Changing a nanobody against an HTH araC/xylS-type domain-containing protein

The target is an HTH araC/xylS-type domain-containing protein from a Bacteroidota bacterium.

Target sequence: MKPSKHEHDLVLKAIIEHYTSTQFTAQRLAEIIGITEKRLNDICHTHFGKTPARLIQNYRIQRALEYHAEMGEENFNCILVGFDNHRRYVTALKKYRSTLKQ

Starting nanobody sequence: EVQLVESGGGVVQPGGSLRLSCAASGSVSGIKIEAWYRQAPGKQRELVALINVKDPTISADSVKGRFTISRVNAKDTVYLQMNSLRPEDTALYYCYMLRLVSRRHHDYWGQGTLVTVSS

Backbone model:
Amino acid sequence: MKPSKHEHDLVLKAIIEHYTSTQFTAQRLAEIIGITEKRLNDICHTHFGKTPARLIQNYRIQRALEYHAEMGEENFNCILVGFDNHRRYVTALKKYRSTLKQ
Amino acid sequence: EVQLVESGGGVVQPGGSLRLSCAASGSVSGIKIEAWYRQAPGKQRELVALINVKDPTISADSVKGRFTISRVNAKDTVYLQMNSLRPEDTALYYCYMLRLVSRRHHDYWGQGTLVTVSS
């Protein structure tokens, strides 16, 4: 069994490499790095305190906020960070901000 | 680094067609998103069409059915086929690419090519 630090790094690398795809899910993440969804859940809980799906969503929102700062909010389109539905993006953004008490 | 050069803009009558090209040079490995934006006089820049490697291509509602983004075999050149052009399509058209290398994001913009639709 590989060290947990190695699996932690594989999860982060896969999210960074694939988050822009609207079809990138927690299931797809597990497939890409070659582990079970159960193992992925364990890794994400242990090292990040979050589900894989929330980890992906949070990364997408973090990138969206960087886009807002760089190009302005009106020039941003949520497809750039892997959301294919604007309503879903707005909901995720609001949820992310509420957890940070901004 | 990556440099983007757009070409194919010009003056065309309503109902006409144009094909824009975006040639990428330099270190083109790691391109994840390729897109066309446009900016009309007095308006904000807006996304027109986008390719994400693993997704169906996306077009803005205002150009859906009329504009098609595509890439030829190499990742070095992206095209925007514009059909049934209207005066409101008059804008400066920009090529955009997102590159990911060593976990870092690099955004690249071209200088733009002008499309004028007028009778």

Every structure and binding effect described here is predicted by computation rather than measured.

Design 1. What does Y96G do in the binder's CDR3? Prediction: The change is predicted to be harmful. Y96 hydrogen-bonds to target Y67, whereas the glycine design cannot be placed reliably on the target. Removing the side chain probably takes away both that bond and supporting bulk. The starting design remains the running best.

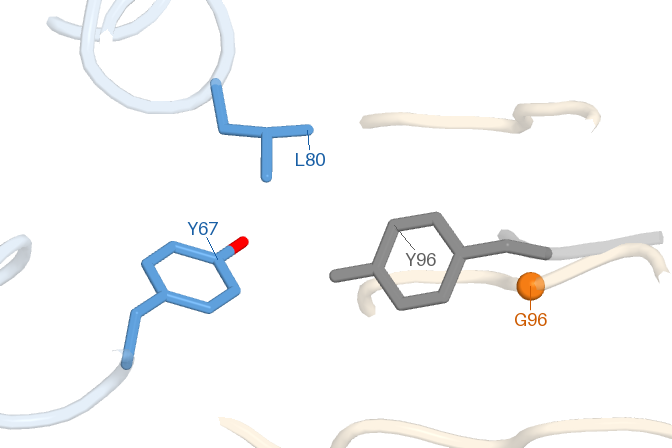
Y96G near target Y67 and L80, with the old side chain gray, the new one orange and target residues blue. Dashes in these pictures mark polar contacts in a single prediction; the discussion ignores those that don't recur across predictions.

Design 2. How does I33L, in CDR1, fare? Prediction: It is predicted to be harmless, but brings no gain and is not kept. Leucine rests against target T20 and L80 just as isoleucine does, suggesting that either hydrophobic shape fits.

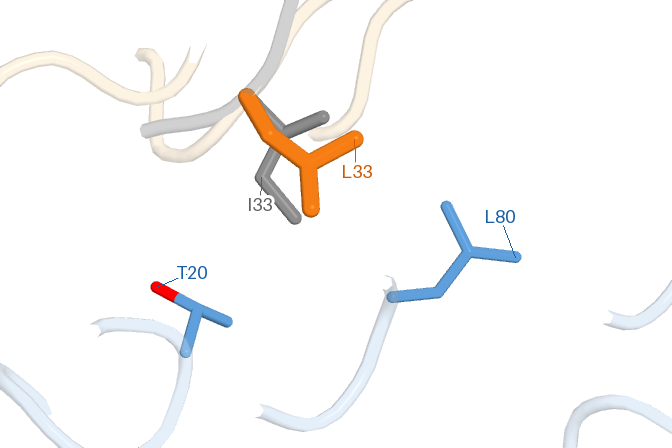
I33L beside target T20 and L80.

Design 3. What follows from D55N in CDR2? Prediction: A harmful effect is expected, so D55 stays. The aspartate hydrogen-bonds to target S21 and T22, including the T22 backbone, while asparagine yields no dependable model of the complex. A neutral amide may accept these bonds less well than a carboxylate.

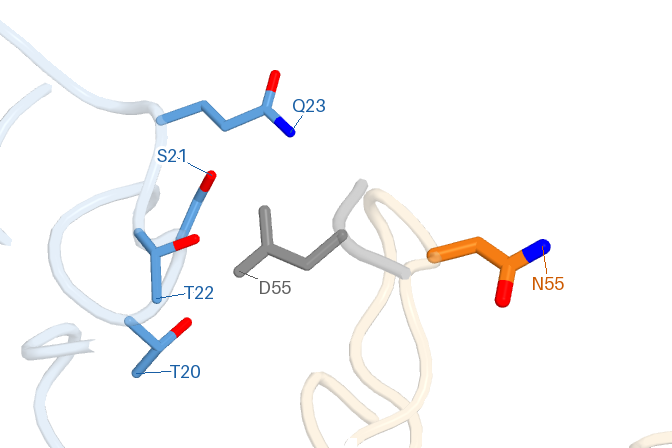
D55N overlaid on the earlier design's pose, near target S21 and T22.

Design 4. What is the effect of L98D in CDR3? Prediction: This change is predicted to be harmful and is dropped. L98 only grazes target Y19, T20, R63 and Y67, yet aspartate leaves the binder's placement uncertain. The cost may come from partly burying a charge.

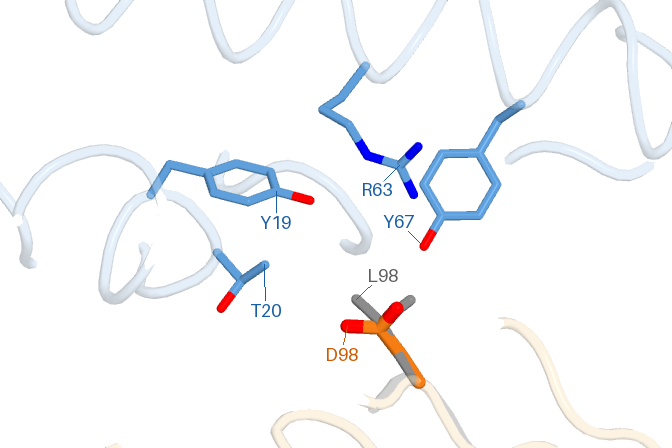
L98D overlaid on the earlier design's pose, near target Y19, T20, R63 and Y67.

Design 5. What happens with I33R in CDR1? Prediction: Arginine is predicted to be harmful, and I33 stays. Isoleucine lies against target T20 and L80, but no convincing arrangement emerges with arginine. Since leucine is tolerated, this patch seems to prefer a hydrophobic side chain to a long, charged one.

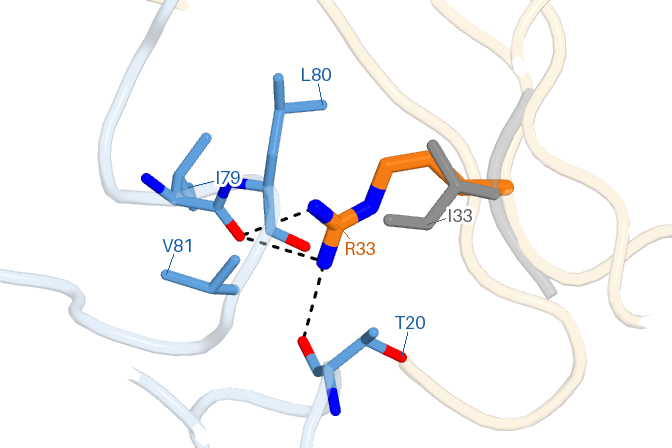
I33R near target T20, I79, L80 and V81.

Design 6. How does K32L, in CDR1, compare with the running best? Prediction: It is predicted to be helpful and becomes the running best. Lysine's salt bridge with target E17 gives way to light contact with target I16, E17 and T20. Binder K54 also meets target H18 and leaves the like charge of target R28, while binder R103 loses contact with target I16. The salt bridge may be worth little, though the source of the gain is unclear.

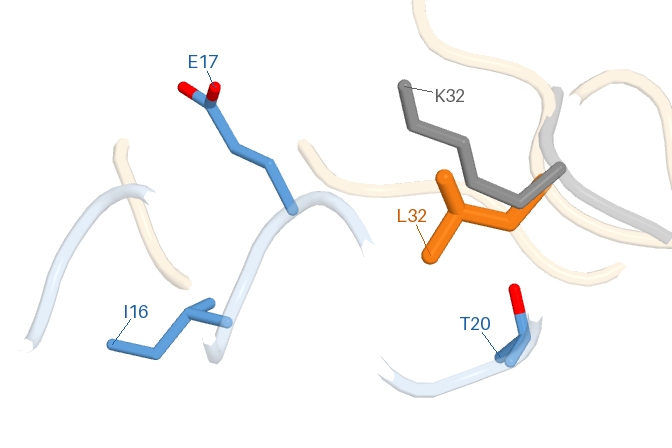
K32L beside target I16, E17 and T20.

Design 7. What do K54N and D55V do together in CDR2? Prediction: The pair is predicted to be harmful, and neither is kept. Binder position 54 goes from resting against target H18 to brushing it. Valine at 55 touches target S21 and Q23 but lacks aspartate's hydrogen bonds to target S21 and T22. That loss is a plausible cause, although this design cannot separate the changes.

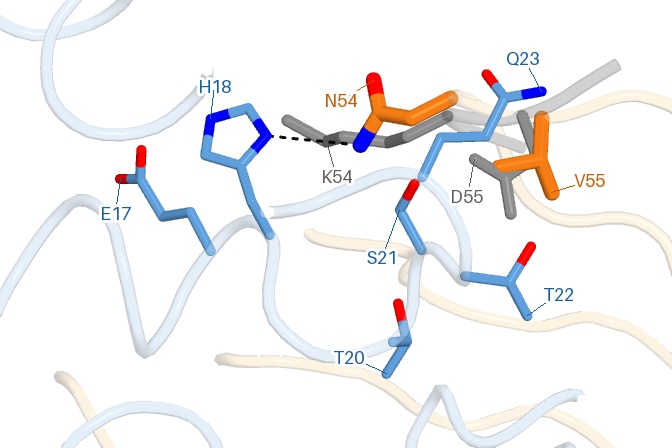
K54N and D55V near target H18, S21, T22 and Q23.

Design 8. What comes of H106Y in CDR3? Prediction: The change is expected to be harmless, leaving the running best as it is. Neither side chain makes lasting contact with the target, which probably explains the indifference.

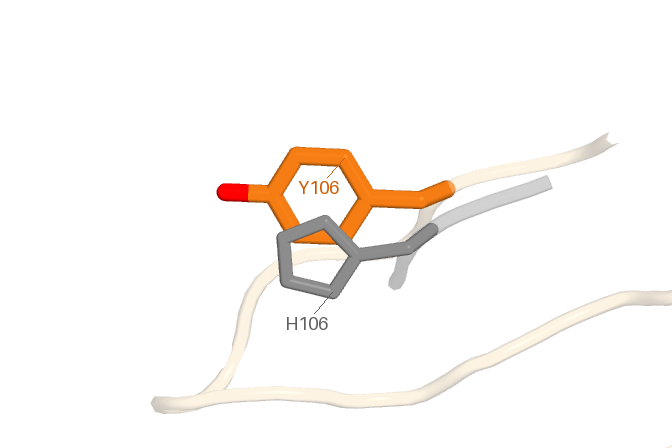
H106Y, with no target residue near enough to draw.

Design 9. How does the binder respond to H105K in CDR3? Prediction: Lysine is predicted to be very harmful, so H105 stays. Histidine hydrogen-bonds to target Y19 and sits against target Y19 and R63, while the lysine design has no reliable placement. A flexible positive side chain probably replaces the ring poorly, especially beside an arginine.

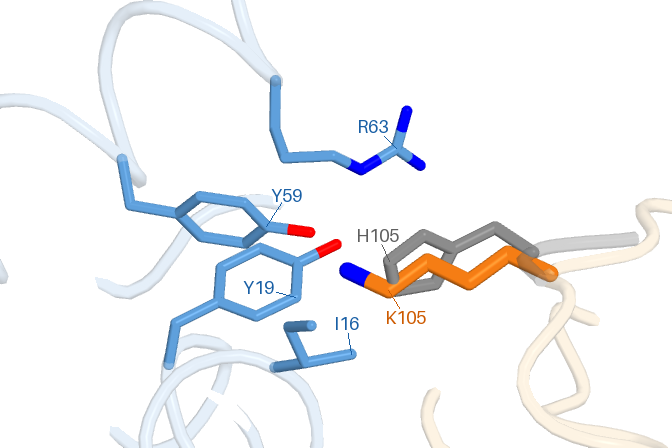
H105K overlaid on the earlier design's pose, near target Y19 and R63.

Design 10. What results from pairing I58Y in CDR2 with H106Y in CDR3? Prediction: Together they are predicted to be helpful, and both enter the running best. Y58 preserves isoleucine's contact with target I79 and adds a hydrogen bond to target N77. Binder position 106 still has no steady partner. Because H106Y alone makes little difference, I58Y probably supplies the gain.

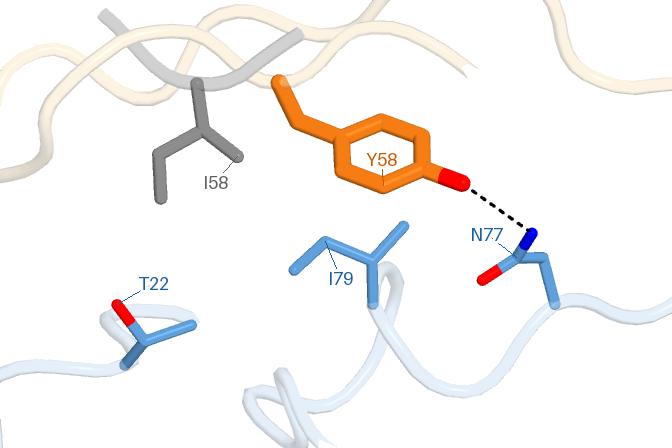
I58Y beside target T22, N77 and I79.

Design 11. What does Y58F do at that CDR2 position? Prediction: It is predicted to be harmless, and the running best keeps Y58. Phenylalanine loses the hydrogen bond to target N77 but still lies against target I79. This suggests that the aromatic ring matters more than the hydroxyl.

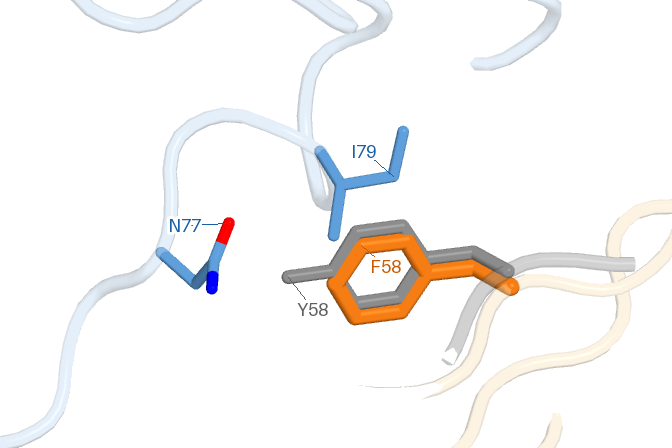
Y58F beside target N77 and I79.

Design 12. How does H105F fare in CDR3? Prediction: The change is predicted to be harmful and is set aside. Phenylalanine still contacts target Y19 and R63, but cannot make the hydrogen bonds that histidine forms with them in the running best. The ring's nitrogens appear to matter here.

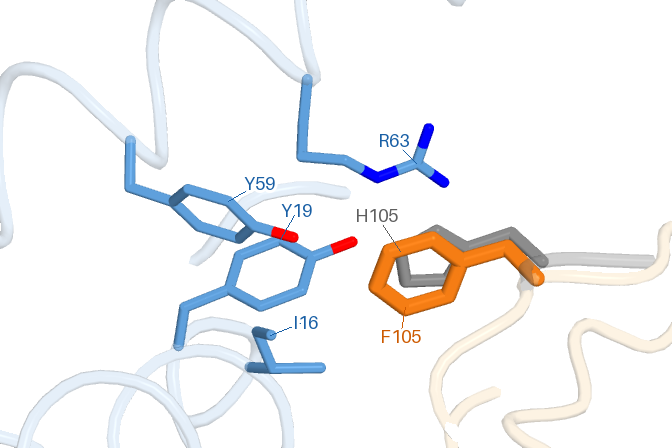
H105F near target I16, Y19, Y59 and R63.

Design 13. What is the effect of N52I in CDR2? Prediction: A strongly harmful effect is predicted, so N52 stays. Asparagine hydrogen-bonds to the side chain and backbone of target T20, whereas isoleucine merely leans on that residue. A new contact between binder Y37 and target N75 apparently cannot make up for the lost bonds.

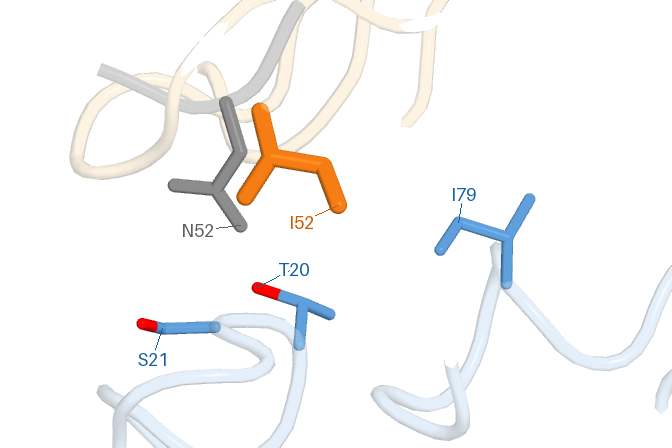
N52I near target T20, S21 and I79.

Design 14. What happens with D55Y in CDR2? Prediction: Tyrosine is predicted to be very harmful and is not kept. Aspartate's hydrogen bonds to target S21 and T22 disappear, leaving only faint contact with target S21 and Q23. With the asparagine and valine designs, this suggests that the target loop prefers a small carboxylate.

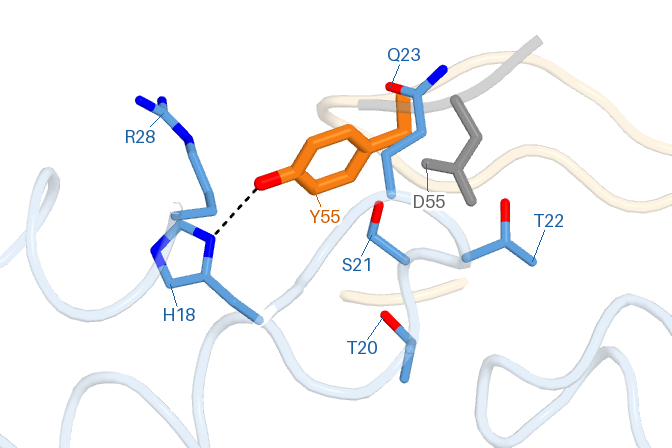
D55Y near target S21, T22, Q23 and R28.

Design 15. What follows from Y96F in CDR3? Prediction: It is predicted to be harmful, and Y96 remains. Phenylalanine settles against target M71 but lacks tyrosine's hydrogen bond to target Y67. Since glycine also fares worse, the hydroxyl seems useful in this setting.

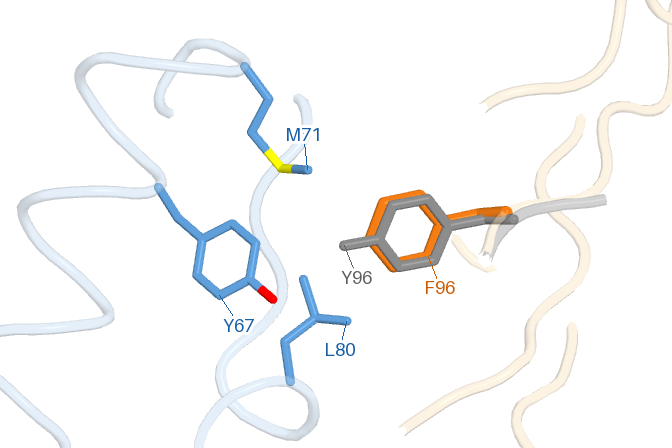
Y96F near target Y67, M71 and L80.

Design 16. How does K54R, in CDR2, compare? Prediction: The swap is predicted to be harmless but is not adopted. Lysine touches target H18 and S21, while arginine keeps the H18 contact and sits near the positive target R28. These differences seem to count for little.

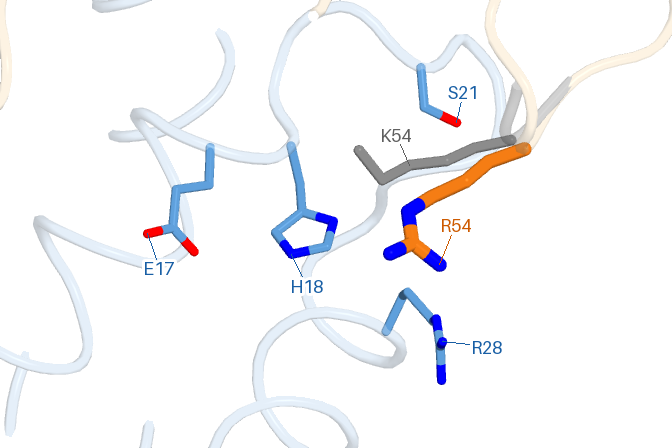
K54R near target H18, S21 and R28.

Design 17. What comes of D107H in CDR3? Prediction: Histidine is predicted to be helpful and joins the running best. Aspartate sits near the like charge of target E70, whereas histidine hydrogen-bonds to E70 and nestles against target Y67, E70 and M71. Replacing repulsion with contact probably explains the gain. Elsewhere, binder L32, Y37 and L98 gain contact with target Y19, N75 and Y67, respectively. Binder Y96 loses its hydrogen bond to target Y67, and binder H105 releases target R63.

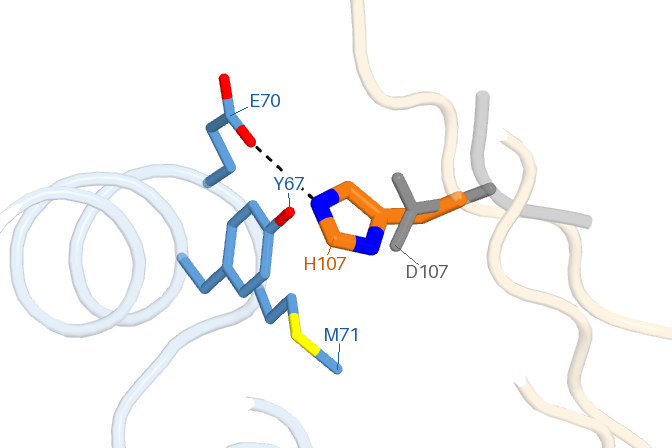
D107H beside target Y67, E70 and M71.

Design 18. What does N52Q do in CDR2? Prediction: The change is predicted to be helpful and is carried forward. Glutamine keeps the hydrogen bonds to the side chain and backbone of target T20 and adds close packing there. Binder P56 also meets target Q23. Unlike isoleucine, the longer amide seems to improve the fit without sacrificing polar bonds.

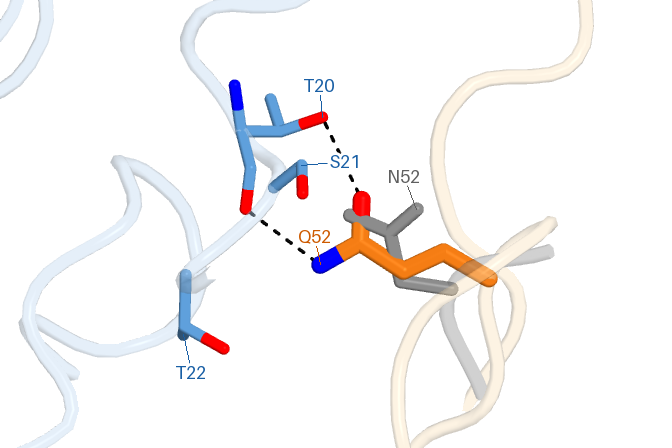
N52Q beside target T20, S21 and T22.

Design 18 is the overall best. It carries K32L, N52Q, I58Y, H106Y and D107H, has a confidently modelled interface, and is predicted to be far better than the start.

Final sequence: EVQLVESGGGVVQPGGSLRLSCAASGSVSGILIEAWYRQAPGKQRELVALIQVKDPTYSADSVKGRFTISRVNAKDTVYLQMNSLRPEDTALYYCYMLRLVSRRHYHYWGQGTLVTVSS

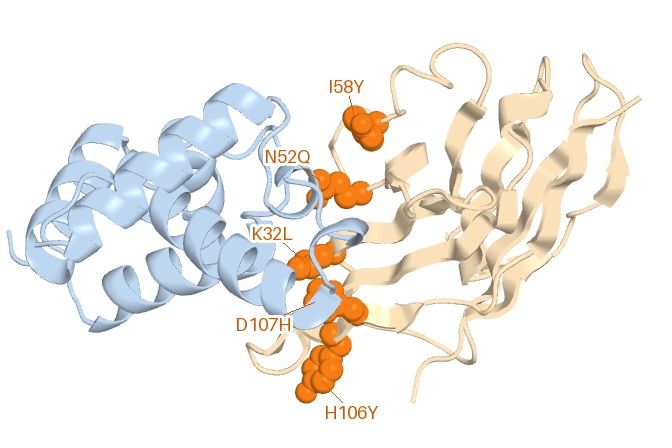
The whole final complex, with the target pale blue, the binder pale orange and side chains that differ from the start as orange spheres.

Against the target loop around T20, S21 and T22, the predictions favor well-matched hydrogen bonding: an amide at binder position 52, preferably glutamine, and aspartate at 55. They also favor leucine over lysine at binder position 32, isoleucine or leucine at 33 against target T20 and L80, and an aromatic ring at 58 against target I79.

In CDR3, they favor histidine at 105 beside target Y19, histidine at 107 beside target E70, and leucine at 98. Tyrosine is preferred at binder position 96, although the final model shows it touching target M71 without the earlier hydrogen bond. Binder position 54 tolerates lysine or arginine, and 106 histidine or tyrosine.

The predictions argue against placing charge at the binder's hydrophobic positions 33 and 98, putting lysine at 105 or aspartate at 107, and trading the hydrogen bonds at 52, 55 or 105 for hydrophobic bulk.